A binder for this site on the Streptomyces SUKH-4 immunity protein has to cover a band of hydrophobic side chains bordered by mostly acidic ones. Burying the oily surface pays, but stripping water from the neighbouring charges is costly unless they find partners.

The target is: MVIALDPADGKVYAFPEGDPLDAYVQLHRDVESLAYTLLAFQEFADACRSGADLDQLETHFKEKINSFDPIPFAAEESEWTRIIEEILEESWSA

The starting design, an 85-residue minibinder with three helices, is: SISEEEMEELRKLVRKLIRALSSGEDPSDPEAIRAMRMFKELMERIFEEVFEEDGLRFPRAREFMEQAMEFLDELMDIFELRQQQ

Backbone model:
């Protein structure tokens, strides 16, 4: 997977190797959304490691991101959805 | 560790840089480039703290963070080239 910015529209995309038109997906509205999400993810990860309620943390994280940028969690198969599922299944506190 | 004041200051500088990129304006502001470096350093620190010993447990998150770091490096290279003009 490759993350790239399209300077013509300012959107952030994820590409599988070698076939950008048929397999690309939009990850973020823009680079600000990516940066904000990474910062929010740091807070989410720290809270998970401290033993807080994981379901509540997931809900708050998704709501926080969606209030800023609805793209990261718009698709069921989105990369951010899969990242959060991975962390909750392998959870530091479970 | 990053303080709350440092986080807010970094967010403002990153927002300035992102606006310049999105508008196609010349991102020659040295403070914006410095903010992107600080942001990348923060993300590297988070990567080390979160995935240093547990990287195999979270392979999807680890791969994403690695790709995000490469993306930020590429952005900084683009800005540095534009700054020379």
């Amino acid at each position: 997977m490759v993350i790239a910015l399209d300077p013509a529209d300012g959107k952030v995309y994820a590409f599988p190797e070698g076939d950008p038109l048929d397999a690309y997906v939009q990850l973020h509205r823009d680079v600000e959304s990516l940066a904000y999400t990474l910062l929010a993810f740091q807070e989410f990860a720290d809270a998970c490691r401290s033993g807080a309620d994981l379901d509540q943390l997931e809900t708050h994280f998704k709501e926080k991101i969606n209030s800023f940028d609805p793209i990261p969690f718009a698709a069921e198969e989105s990369e951010w959805t899969r990242i959060i599922e991975e962390i909750l299944e392998e959870s530091w506190s479970a | 560790s990053i303080s709350e004041e440092e986080m807010e200051e970094l967010r403002k500088l990153v927002r300035k840089l992102i606006r310049a990129l999105s508008s196609g304006e010349d991102p020659s502001d040295p403070e914006a480039i410095r903010a992107m470096r600080m942001f990348k350093e923060l993300m590297e620190r988070i990567f080390e703290e979160v995935f240093e010993e547990d990287g195999l447990r979270f392979p999807r998150a680890r791969e994403f963070m690695e790709q995000a770091m490469e993306f930020l490096d590429e952005l900084m290279d683009i800005f540095e080239l534009r700054q020379q003009q």

All structures and binding outcomes here are computed predictions, not measurements. Each variant is made from and compared with the incumbent, the best design so far.

The R60H+A61E variant is predicted to engage the target far less strongly than the starting design. At the start of helix 3, R60 forms a salt bridge with target E79, and both backbones hydrogen-bond to target E86. The variant cannot be placed reliably, but losing a positive charge and adding a negative one beside these acids plausibly causes repulsion.

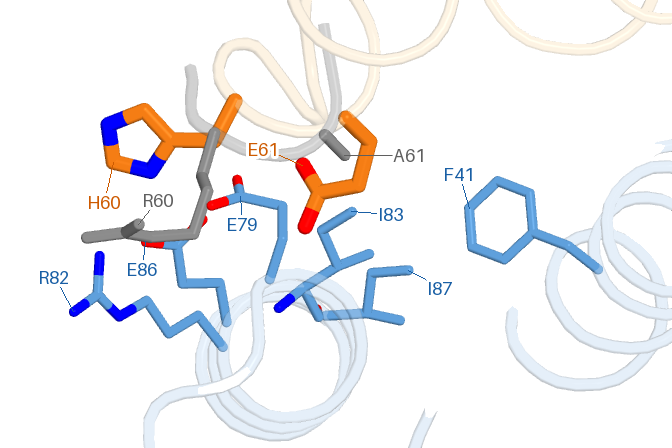
R60H+A61E near target E79, R82 and E86, with old side chains gray, new ones orange and target residues blue. In every panel, a dashed line is a polar contact in that particular model; the description keeps to bonds found in a majority of the models.

With M43V+F58I+A61H, predicted binding drops sharply. In the incumbent, M43 rests on target L38 and L39, loop residue F58 covers target I87 and W92, and A61 lies against target E86. No dependable complex emerges, so lost packing and crowding by histidine both remain guesses.

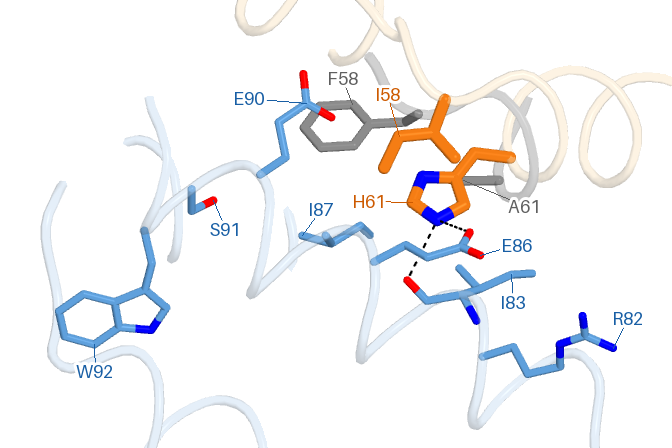
F58I+A61H beside target E86, I87, E90 and W92.

R11L+I18D+M36F registers as a predicted affinity gain and becomes the incumbent. On helix 1, L11 settles onto target A35, Y36 and L39, a hydrophobic patch that arginine only grazed. D18 hydrogen-bonds to the backbone of target V31 and E32, apparently capping that helix despite the nearby target D30. Position 36 makes no lasting contact, and no mutation can be credited alone.

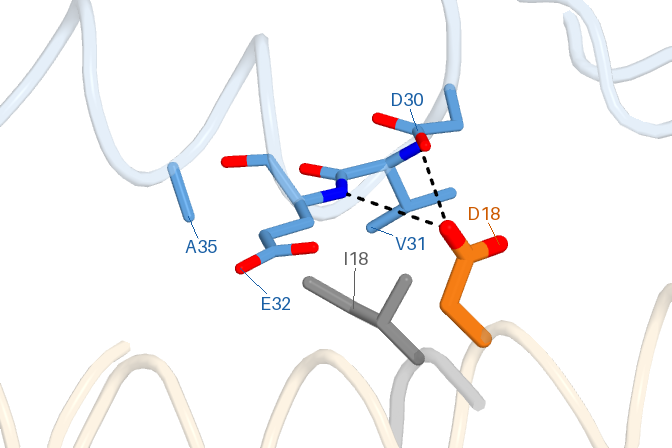
I18D beside target D30, V31 and E32.

Upon D54G+F64N, the modelled complex forms far less readily. D54 had hydrogen-bonded to target W92, while F64 on helix 3 filled a pocket including target M1, I3, L27, W80 and I83. The new arrangement is uncertain, but a small, polar asparagine probably suits that pocket poorly.

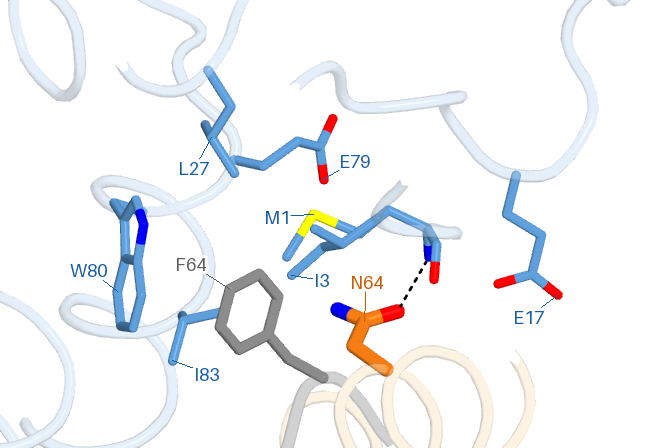
F64N among target M1, I3, L27, W80 and I83.

The F64L+L75H interface is predicted to be worse than the incumbent's. L64 stays in the pocket but no longer reaches target L27 or E79, and position 75 shifts from target V31 to L5. An underfilled pocket may be responsible, as may the more polar histidine.

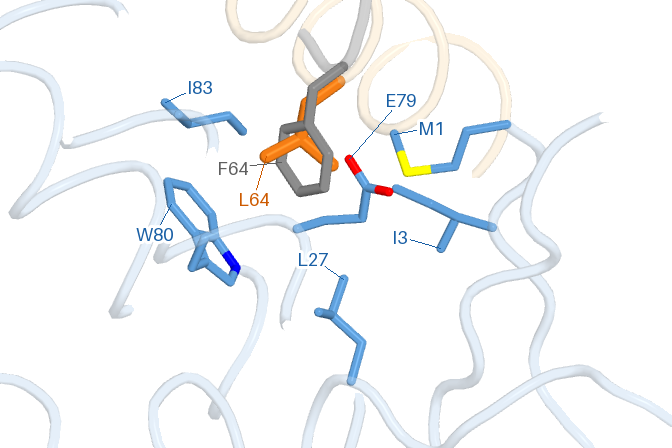
F64L among target M1, L27, E79 and W80.

There is reason to expect that F51Q+F58W makes binding neither stronger nor weaker, so the incumbent stays. Q51 gives up the contact with target F41, while W58 reaches target A45 and leaves E86 and W92. A gain and a loss could be cancelling.

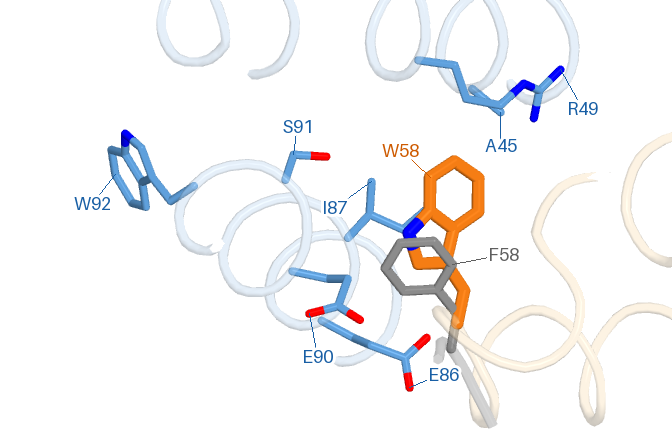
F58W near target A45, I87, E90 and W92.

The R57G+P59A variant is predicted to bind about as strongly as the incumbent and is set aside. R57's hydrogen bonds to the backbone of target E90 and S91 disappear. New ones, from the backbones of binder F58 and A59 to target E90 and E86 respectively, may compensate.

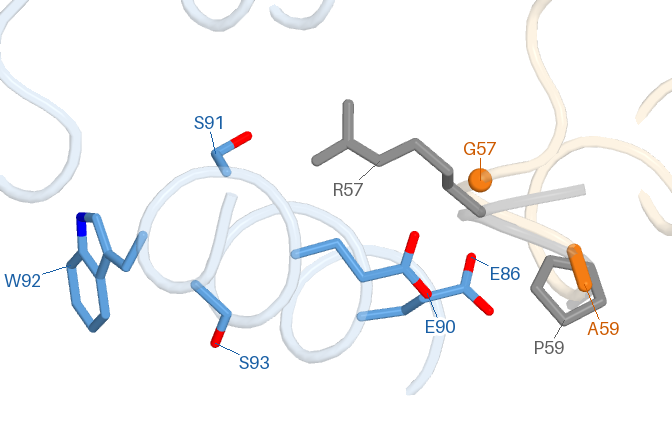
R57G+P59A beside target E86, E90 and S91.

With I2M, predicted binding stays put, and so does the incumbent. I2, near the binder's N terminus, only brushes target L39, and methionine finds no lasting partner, suggesting that this position contributes little.

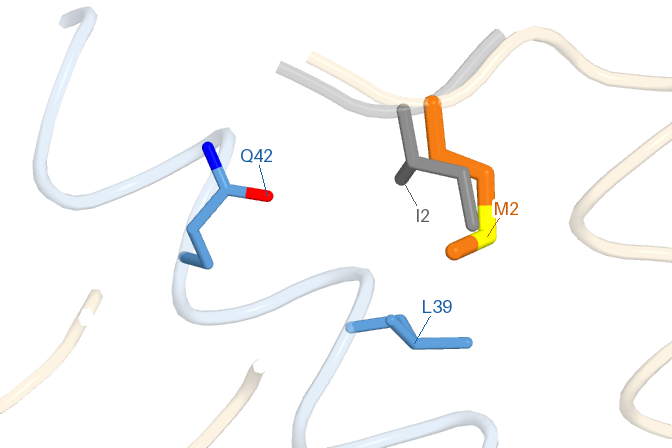
I2M near target L39 and Q42.

A35G+R82A comes up as a predicted gain in affinity and is carried forward. Neither binder position holds a contact with the target before or after. Elsewhere, binder V14 gains target A35 and binder A68 loses target L38, but the contacts do not explain the improvement.

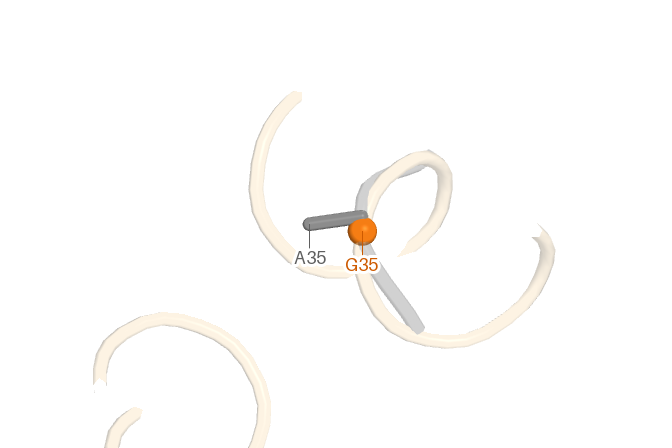
A35G, with no target residue close enough to draw.

Upon R15G, the complex is predicted to form about as readily, and the mutation is not kept. R15's salt bridge to target E32 is lost, but binder R19, a helical turn away, takes over the pairing and probably cushions the loss.

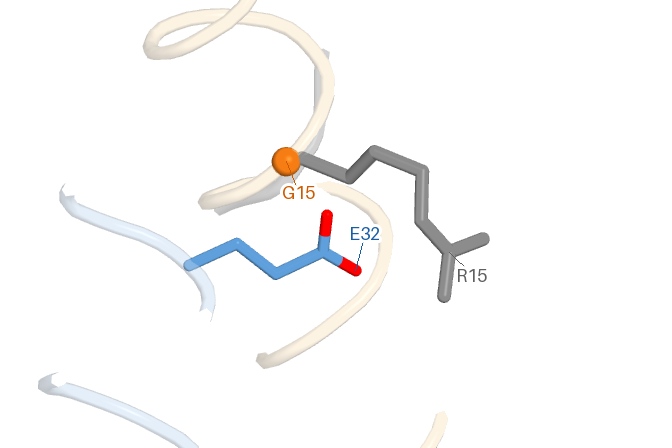
R15G beside target E32.

The modelled interface for L42Y+R57Q is about equal to that of the incumbent, which stays. Y42 lies against target L39, which leucine only skimmed, while Q57 loses the hydrogen bonds to the backbone of target E90 and S91. Arginine again looks dispensable here.

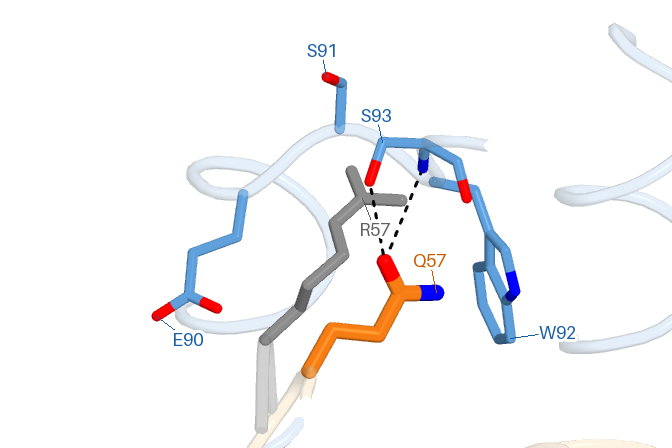
R57Q near target E90, S91 and S93.

S22R+V50L can be expected to strengthen binding, and both mutations are kept. S22 had hardly any contact, whereas R22 forms a salt bridge with target D30. On helix 2, L50 retains valine's contact with target W92 and extends to Q42 and A45. Either the charge pairing or the longer reach could account for the gain.

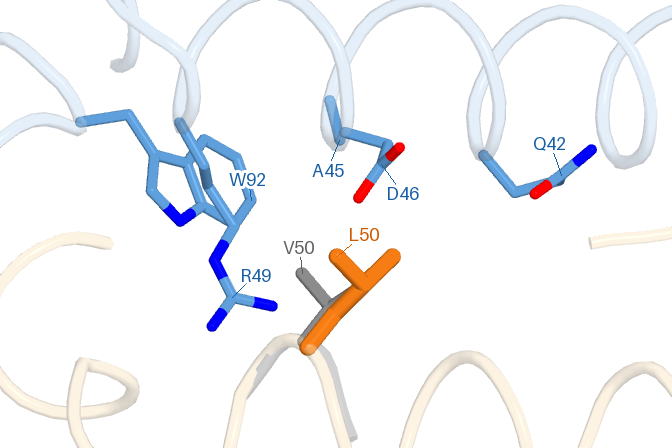
V50L beside target Q42, A45 and W92.

The L50D+F64M+F71Y variant is predicted to hold the target less strongly than the incumbent. D50 trades leucine's packing for a backbone hydrogen bond with target R49. On helix 3, M64 loses target I3 and Y71 loses target V12. Each mutation gives up some packing, so any could contribute.

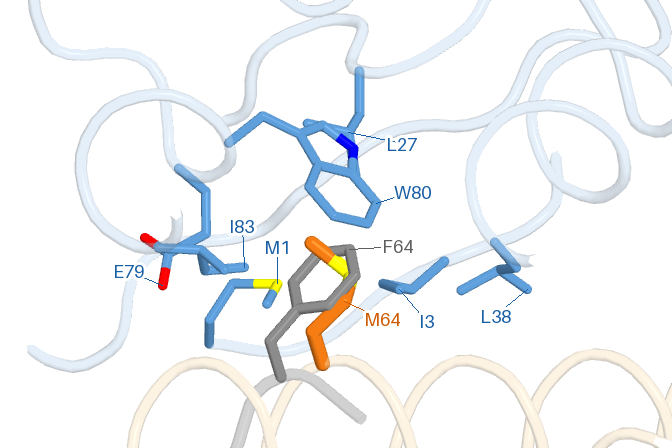
F64M among target M1, I3, L27 and W80.

With M7Q+F58W, predicted binding goes up, giving a new incumbent. Q7 keeps methionine's contact with target L39 and adds a hydrogen bond to target E43. The larger ring of W58 leaves target E86, S91 and W92 for F41, A45 and C48. F58W brought no gain alongside F51Q, so the benefit may come from Q7 or depend on the tryptophan's surroundings.

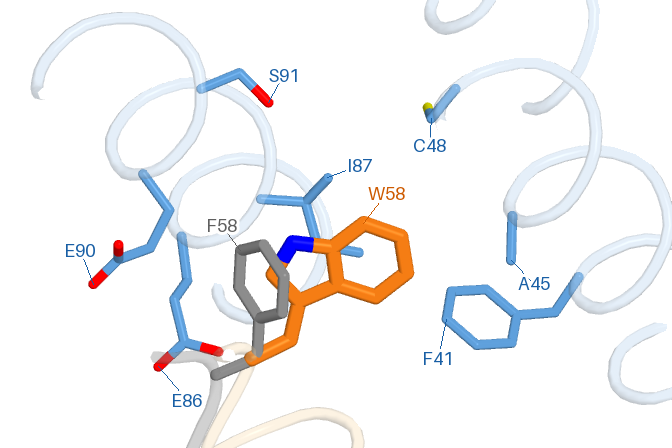
F58W beside target F41, A45, C48 and I87.

Q7I+D18M+F64M is flagged as a predicted affinity loss. I7 cannot hydrogen-bond to target E43, M18 loses the bond to the backbone of target E32, and M64 lets go of target I3, L34, L38 and E79. Hydrophobicity alone seems a poor substitute for well-placed polar groups and a fitting ring.

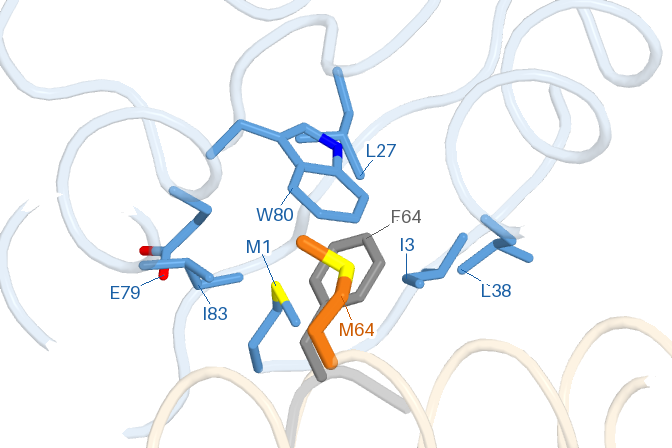
F64M near target I3, L38, E79 and I83.

Upon I46L, the modelled complex forms more readily, and this variant takes over. Both side chains rest on target Q42, so that contact does not explain the result. Leucine generally suits a helix better than the beta-branched isoleucine, which may help helix 2.

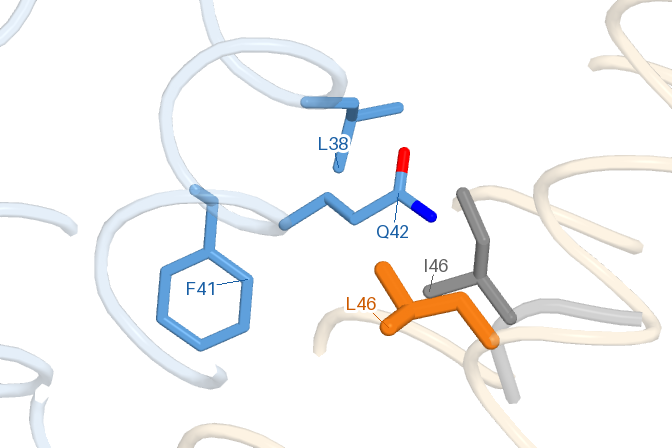
I46L beside target L38, F41 and Q42.

For K40R+D77E+F79I, the predicted interface is worse than the incumbent's. None of these binder positions engages the target consistently in either form. The contacts offer no explanation, though an effect on the binder's own fold is possible.

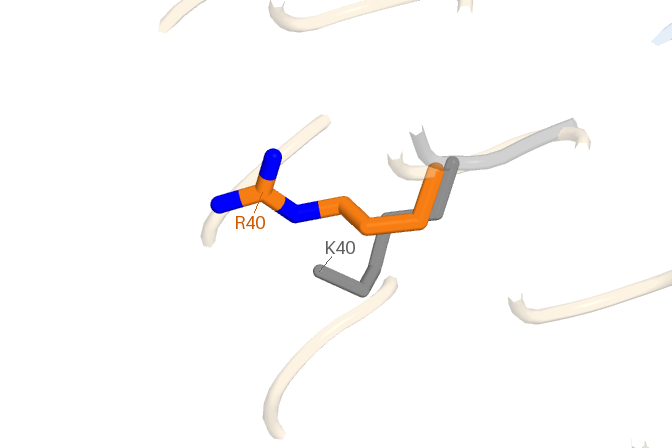
K40R, with no target residue near enough to show.

There is reason to expect that L11K+R15K+F39M makes binding much weaker. K11 brings a charge to the hydrophobic patch and loses target A35, while K15 fails to keep the salt bridge with target E32. On helix 2, M39 slides from target L38 and L39 toward V31 and L34. Binder Q7 and D18 also lose their hydrogen bonds, suggesting that helix 1 shifts.

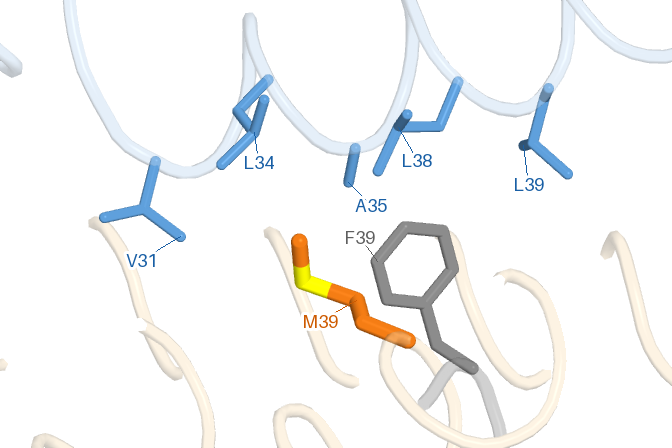
F39M among target V31, L34, A35, L38 and L39.

The best design is the I46L variant, which is predicted to bind far better than the start. It carries M7Q+R11L+I18D+S22R+A35G+M36F+I46L+V50L+F58W+R82A.

Its sequence is: SISEEEQEELLKLVRKLDRALRSGEDPSDPEAIRGFRMFKELMERLFEELFEEDGLRWPRAREFMEQAMEFLDELMDIFELAQQQ

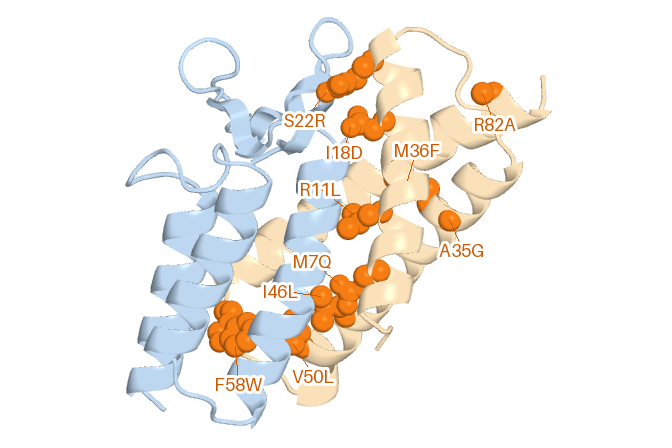
The whole final complex, target pale blue and binder pale orange, with side chains that differ from the start as orange spheres.

The predictions favor a binder with an aromatic centre: F64 in the pocket around target I3, L27 and W80, F71 against target I3 and L5, and F39 over target L38 and L39. Every variant replacing F64 fares worse, although each carries other mutations. Around that centre, the favored design sets L11 on target A35, Y36 and L39, L46 on target Q42, and L50 and W58 near target A45.

At the rim, the predictions favor polar side chains with specific partners: Q7 for target E43, D18 for the backbone of target E32, and arginines at 15, 22 and 60 for target E32, D30 and E79 respectively. They argue against shrinking F64, placing charge on the packing positions 11 and 50, and making positions 60 and 61 more negative, with the caution that each warning rests on mutations tested in combination.